# Fitting a nanobody to magnesium chelatase subunit ChlI

The surface covered by this nanobody was a patch of loops, helices and strands, with leucines and phenylalanines alongside exposed backbone and a few charged side chains. It belonged to magnesium chelatase subunit ChlI from Bacillaceae.

The target sequence, possibly a single domain: MSAKVTCIGLKGLDGYRVQVEAEVTEGVESMVVVGLPDASVKESKERVSAAVRNLGFSLVDQKVVNLSPGEQKKNGPLFDPAIALGVLKSGGFLKGEIPENTAYIGAVSLDGSVIPVEGMTAAVLAAGRLGIERLFLPFDPDVPDISVRGLELVYISHI

The starting nanobody: ELQLVESGGGLVQAGGSLTVSCAASGFTISDYVMGWSRQAPGKERELVAGINLKDRTFYADTVKGRFTISRDNAKNTLYLQMNSLKPEDTAMYYCARYDIEGLIIGPQVYWGQGTQVTVSG

Predicted starting complex, target first:
Amino acid sequence: MSAKVTCIGLKGLDGYRVQVEAEVTEGVESMVVVGLPDASVKESKERVSAAVRNLGFSLVDQKVVNLSPGEQKKNGPLFDPAIALGVLKSGGFLKGEIPENTAYIGAVSLDGSVIPVEGMTAAVLAAGRLGIERLFLPFDPDVPDISVRGLELVYISHI
Amino acid sequence: ELQLVESGGGLVQAGGSLTVSCAASGFTISDYVMGWSRQAPGKERELVAGINLKDRTFYADTVKGRFTISRDNAKNTLYLQMNSLKPEDTAMYYCARYDIEGLIIGPQVYWGQGTQVTVSG
Repeated sequence: MSAKVTCIGLKGLDGYRVQVEAEVTEGVESMVVVGLPDASVKESKERVSAAVRNLGFSLVDQKVVNLSPGEQKKNGPLFDPAIALGVLKSGGFLKGEIPENTAYIGAVSLDGSVIPVEGMTAAVLAAGRLGIERLFLPFDPDVPDISVRGLELVYISHI
Repeated sequence: ELQLVESGGGLVQAGGSLTVSCAASGFTISDYVMGWSRQAPGKERELVAGINLKDRTFYADTVKGRFTISRDNAKNTLYLQMNSLKPEDTAMYYCARYDIEGLIIGPQVYWGQGTQVTVSG
């Protein structure tokens, strides 16, 4: 069964909702990302795969990750933790449901650390506009302390 | 209250077999990722085998093909069948429950007390 995780993409300073849909099935270990990913987004599969292996939970399975809407070109490296969460949930490693009103942004390093990227402030403001209630993101000391009504920021440091 | 109690360890000859068990209480083992780790003297604890929520299993390269993890949900018990044992398998073996709930704080791990496996030979 597939898992769905909300992320935020950026087009300049404008943020848009992205649904990361992951499905893990038996097969030769691989990951394919579809939904008009750019080169930076395609590199997410390498980072996420390495990070998942580093947790000791070897996923020697086929993984298909769809980024919707399919017609929207996805740019930048904001999708890593959402991809990782979707793969882990679909792979049978996460207990519980992923809430509909949450979103996940950031990059994932090879050791599983979640790190900030360009555009964190724009993504936080977009989360508010998009009606996201809880945003999971890495702490970035270079981002001003911002408060968005109706939005809870939850800082994450590792997958 | 959550409790993990390992048993079945002991002394065994190289080439032999041994099964260790982990009786769980306070939770249902099929609801969690469960695993076995081991720690030899002077070494760091290493993951040996795991079983996930879909009953998919995974193993460290050093034991793959020789060890088999399984669980009996009716007995709420996790097992590790160890075959073709080698002296380097000598270690304290620990049962673990992994709590992986979102990406807020990396996995939380609950450990049992351990059971000693000693392979002579």

Every structure and binding effect described here was computed rather than measured. Residues are numbered sequentially along each chain, without an antibody scheme. Each mutant was compared with the parent sequence, meaning the best design up to that point.

1. The predicted effect of Leu53His, in CDR2, on affinity was severely detrimental. Leucine had rested against target Gly92, with a hydrogen bond joining their backbones. The mutant could not be placed reliably on the target and was dropped. Histidine offers the same backbone groups, so the side chain presumably mattered.

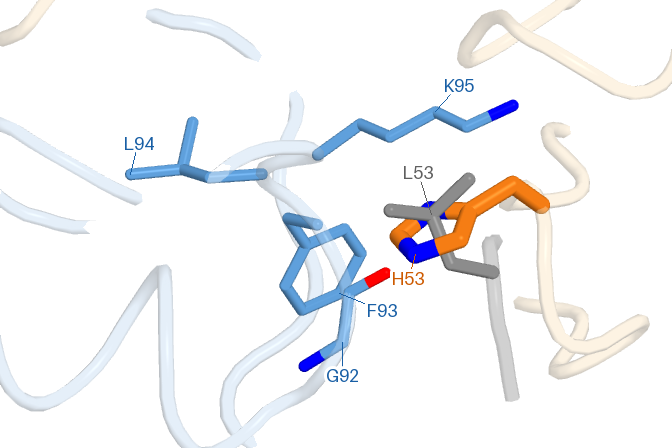
Leu53His beside target Gly92 to Lys95, with the old side chain gray, the new one orange and the target's residues blue. Each close-up shows one of several predicted models, with close polar atoms joined by dashes; the text goes by what most predictions agree on, which may be fewer bonds.

2. For Ile100Leu, Gly102Ala and Ile105Leu, all in CDR3, the computed verdict was an improvement. Position 100 kept target Phe57 and Phe93 but lost Leu94, position 102 still grazed target Leu85 and Leu94, and position 105 still had no steady partner. These contacts did not explain the gain or single out a replacement. All three were carried forward.

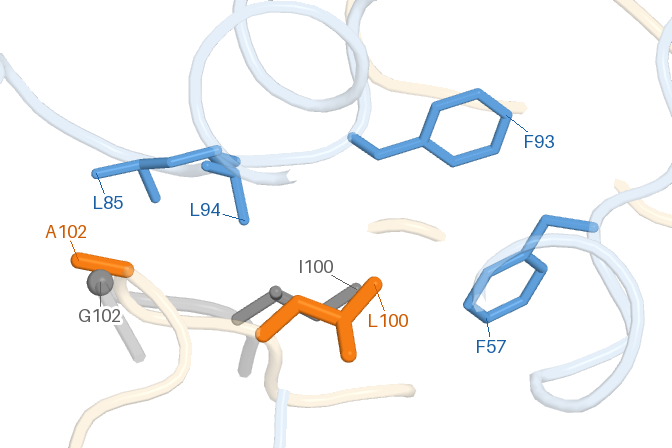
Ile100Leu and Gly102Ala with target Phe57, Leu85, Phe93 and Leu94.

3. The model suggested that Leu103Asn, in CDR3, left affinity higher than before. Leucine had only brushed target Ile159, and asparagine only brushed target Phe136. Elsewhere, binder Leu100 gained target Leu88 and Leu94, and the backbone of binder Asp31 hydrogen-bonded to target Lys95. A polar residue here perhaps let the loop settle better, and it was kept.

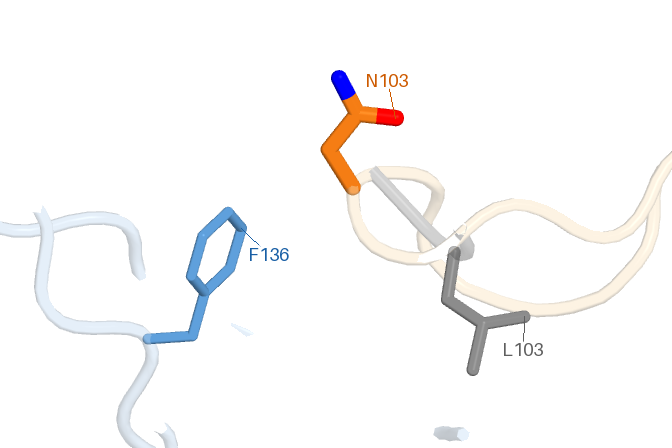
Leu103Asn near target Phe136, with the old binder laid onto the new pose.

4. Should Gly106Pro be made, the prediction ran, recognition of the target would improve. This CDR3 glycine had skimmed target His158 and Ile159, whereas proline sat against His158. Its ring also restricts the backbone, which may have steadied the loop. Proline joined the parent sequence.

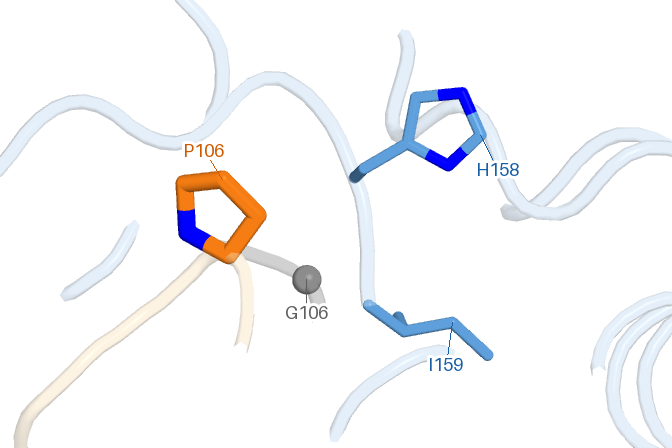
Gly106Pro with target His158 and Ile159.

5. The Pro107Leu mutation, next along CDR3, was predicted to leave affinity about the same. Proline had scarcely reached target Ile159, while leucine made a backbone hydrogen bond with it and leaned on target Phe57. However, binder Arg56 and Phe58 lost target Leu59, so gains and losses may have cancelled. Proline stayed.

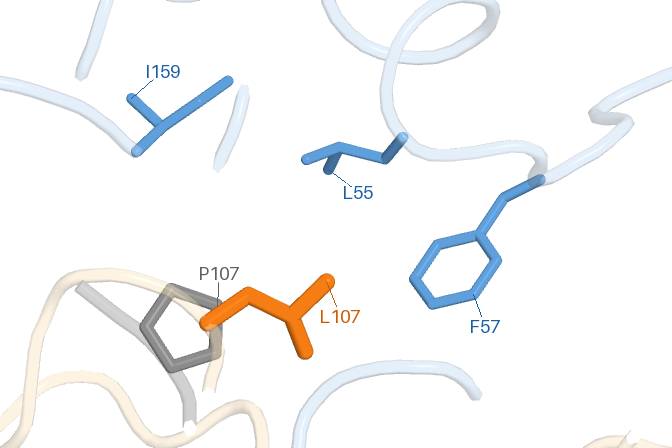
Pro107Leu with target Leu55, Phe57 and Ile159.

6. Introducing Asn52Gln into CDR2 sharply decreased the modelled affinity. Both amides hydrogen-bonded to the backbone of target Gly91 and lay against Gly92 and Phe93, so the contacts offered no explanation. The extra methylene possibly strained a close fit. Asparagine was retained.

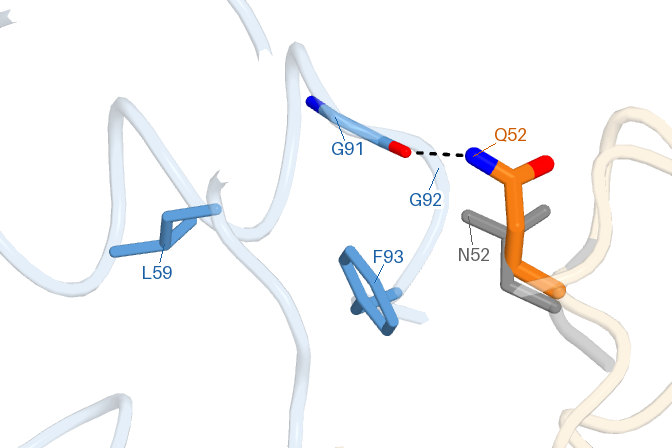
Asn52Gln with target Leu59, Gly91, Gly92 and Phe93.

7. The expected effect of Leu53Thr and Lys54Leu in CDR2, with Glu101Leu in CDR3, was strongly detrimental. In the parent sequence, Leu53 had lain along target Gly92 to Lys95, Lys54 had hydrogen-bonded to the backbone of target Ser90, and Glu101 had touched target Lys95. No dependable complex emerged, leaving the blame unassigned, and the set was discarded.

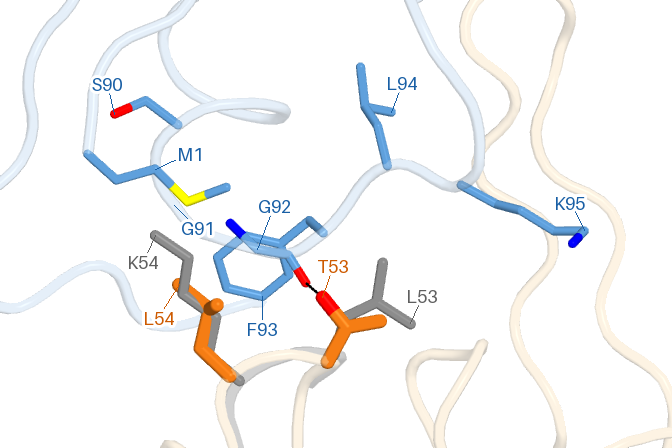
Leu53Thr and Lys54Leu with target Met1 and Ser90 to Lys95.

8. For Leu53Gln, the prediction amounted to a major setback. Leucine's fit along target Gly92 to Lys95 again gave way to an uncertain placement. Taken with the histidine result, this suggested that the stretch suited a nonpolar side chain, and leucine remained.

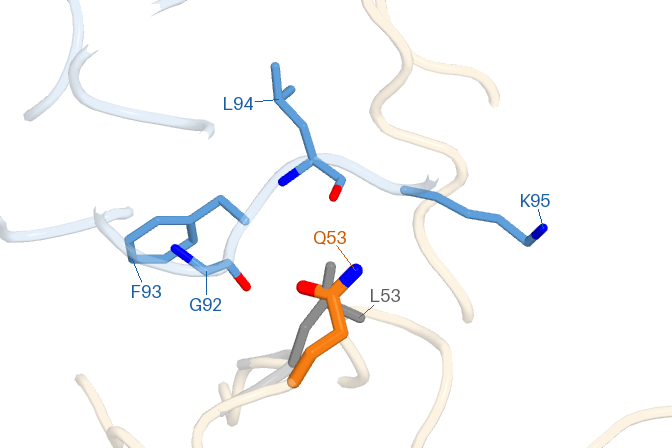
Leu53Gln with target Gly92, Phe93, Leu94 and Lys95.

9. The model indicated that Leu100Tyr, in CDR3, raised affinity. Tyrosine kept target Phe57, Leu94 and a backbone hydrogen bond with Lys95, gave up Phe93, and reached Leu55, Leu88 and Ile159. The larger ring probably filled this hydrophobic patch more completely. This mutant became the parent sequence.

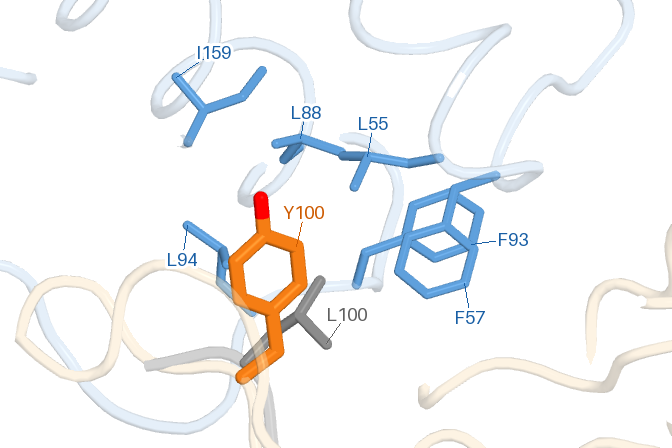
Leu100Tyr among target Leu55, Phe57, Leu88, Phe93, Leu94 and Ile159.

10. Were Lys54Leu made alone, recognition was expected to deteriorate. Leucine still met target Gly92, but its hydrocarbon side chain could not reproduce lysine's hydrogen bond to the backbone of target Ser90. That loss likely contributed, as may the loss of the bond between binder Asp31 and target Lys95. Lysine stayed.

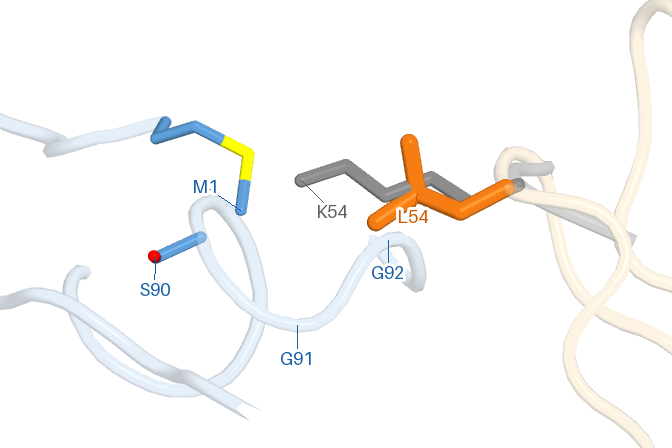
Lys54Leu with target Met1, Ser90, Gly91 and Gly92.

11. The Glu101Arg mutation compromised the computed affinity. Both residues lay against target Lys95, but arginine brought a positive charge close to it, making repulsion a plausible cause. Further along CDR3, Asn103 lost target Phe136 and Pro106 lost target His158. The replacement was not kept.

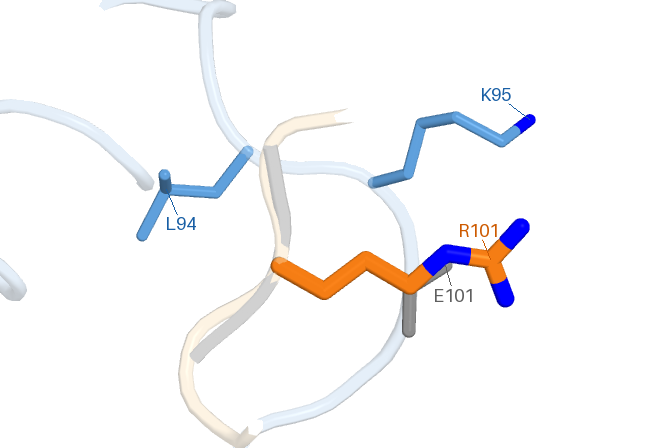
Glu101Arg beside target Leu94 and Lys95.

12. Introducing Asp31Asn into CDR1, with Tyr98His and Tyr100Trp in CDR3, decreased predicted affinity. Position 31 lost its backbone hydrogen bond to target Lys95, while position 98 held on to target Phe57. Tryptophan covered much the same patch as tyrosine, trading target Ile159 for Phe93. Any of the three could have been responsible, and none was adopted.

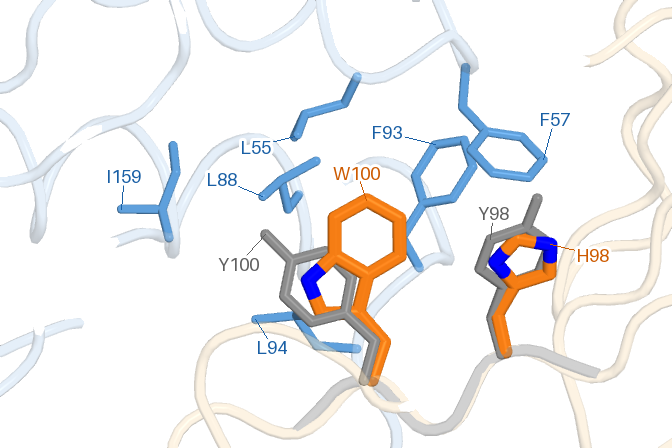
Tyr100Trp and Tyr98His with target Leu55, Phe57, Leu88, Phe93, Leu94 and Ile159.

13. The modelled effect of Leu105Val on affinity was heavily detrimental. Although it had arrived without a steady partner, this CDR3 leucine by now nestled against target Leu85, Ile156 and Ile159. Valine merely grazed target His158 and Ile159, and binder Tyr100 lost target Leu88. The shorter side chain apparently could not reach far enough into the hydrophobic surface, so leucine stayed.

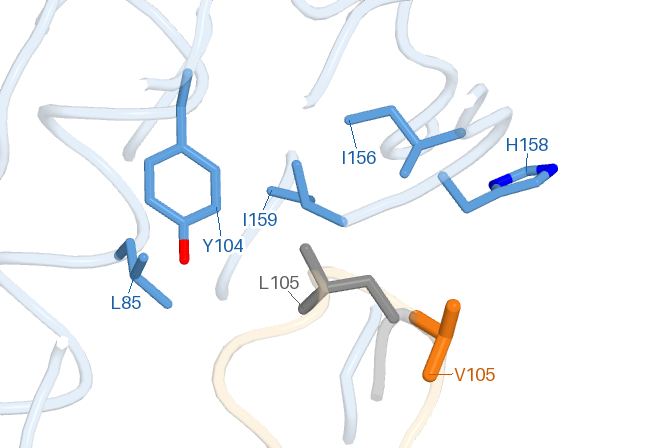
Leu105Val with target Leu85, Tyr104, Ile156, His158 and Ile159.

14. For Asn52Gln, Leu53Tyr and Arg56His, all in CDR2, the computed result was a large setback. Position 52 kept its partners, while position 53 exchanged its backbone hydrogen bond with target Gly92 for a bond to the backbone of Lys95. Histidine lost arginine's salt bridges to target Glu26 and Asp61, and binder Lys54 let go of target Ser90 and Gly92. Asn52Gln had been very costly alone, so the share of the other two was unclear. The parent sequence stood.

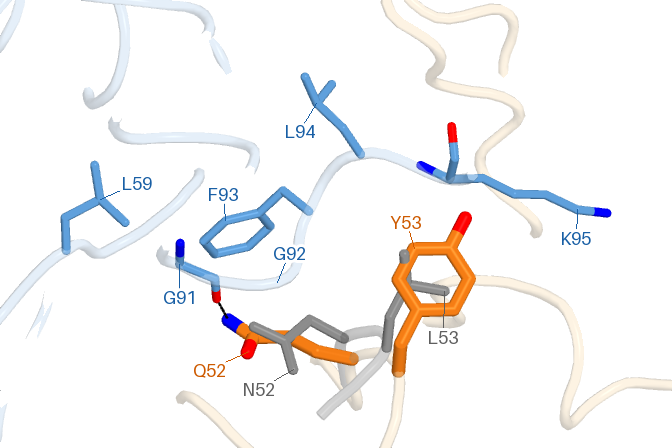
Leu53Tyr and Asn52Gln with target Leu59 and Gly91 to Lys95.

15. The model suggested that Pro106Ile left affinity far lower than before. Isoleucine still touched target His158, but binder Arg56 and Phe58 lost target Leu59, and binder Glu101 lost target Lys95. Since proline outperformed both glycine and isoleucine, its value probably lay in shaping the loop. It was retained.

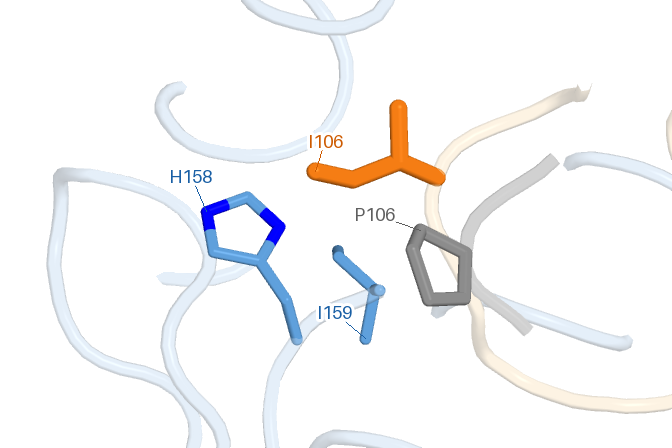
Pro106Ile with target His158 and Ile159.

16. Should Tyr98Phe be made, recognition was predicted to continue essentially unaltered. Either ring rested against target Phe57, which implied that the hydroxyl added little at this CDR3 position. The parent sequence kept tyrosine.

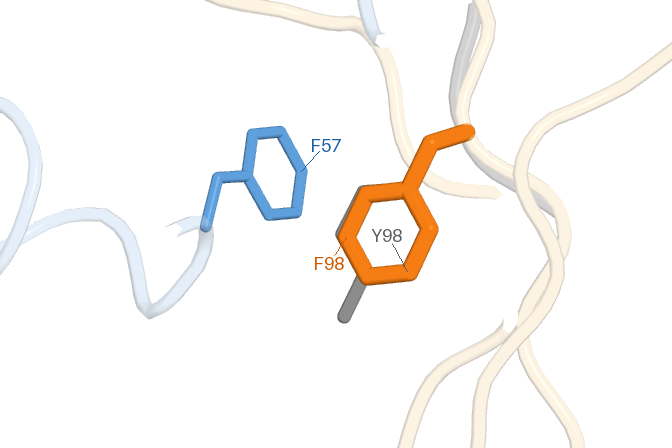
Tyr98Phe beside target Phe57.

17. The Tyr32Gln, Arg56Ala and Asn103Ala replacements, one in each CDR, together compromised the expected affinity. Glutamine hydrogen-bonded to target Lys95, where tyrosine had simply leaned on it. Ala56 forfeited the salt bridges to target Glu26 and Asp61, and Ala103 kept only a faint touch on target Phe136 and its neighbours. Those losses may have outweighed a new salt bridge from binder Asp99 to target Lys95, although no replacement was tested alone. None was kept.

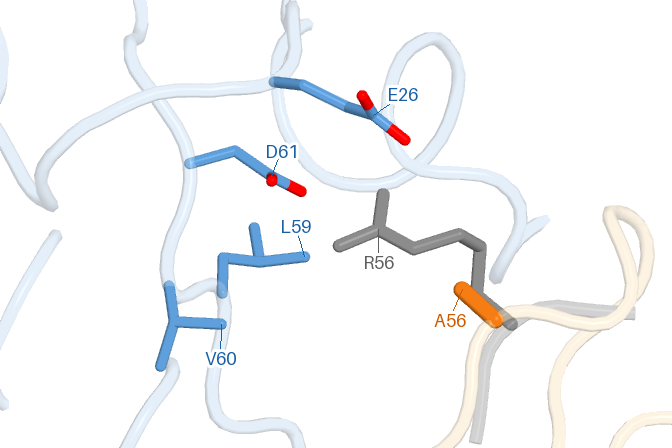
Arg56Ala with target Glu26, Leu59, Val60 and Asp61.

The best design overall was mutant 9, carrying Ile100Tyr, Gly102Ala, Leu103Asn, Ile105Leu and Gly106Pro, all in CDR3. It was predicted to bind far better than the starting nanobody, and its interface was modelled with confidence.

Its sequence: ELQLVESGGGLVQAGGSLTVSCAASGFTISDYVMGWSRQAPGKERELVAGINLKDRTFYADTVKGRFTISRDNAKNTLYLQMNSLKPEDTAMYYCARYDYEANILPPQVYWGQGTQVTVSG

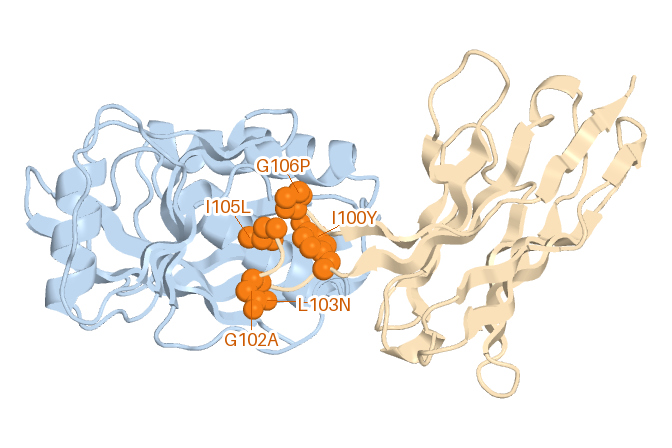
The whole final complex, with the target pale blue, the binder pale orange and the side chains that differ from the start as orange spheres.

So what did this target want from a binder? In CDR3, the predictions favored tyrosine at 100 and leucine at 105 against the hydrophobic surface around target Phe57, Leu85, Leu88 and Ile159. They preferred proline at 106, and asparagine over leucine at 103, while tyrosine and phenylalanine served about equally at 98. In CDR2, they favored keeping a short amide at 52, leucine at 53 and a hydrogen-bonding lysine at 54, all fitted along target Ser90 to Lys95. Binder Arg56 complemented target Glu26 and Asp61, though its contribution was never isolated.

The predictions argued against histidine or glutamine at binder position 53, a longer amide at 52, leucine at 54, a shorter side chain at 105, giving up the proline at 106, and placing a positive charge at 101 beside target Lys95.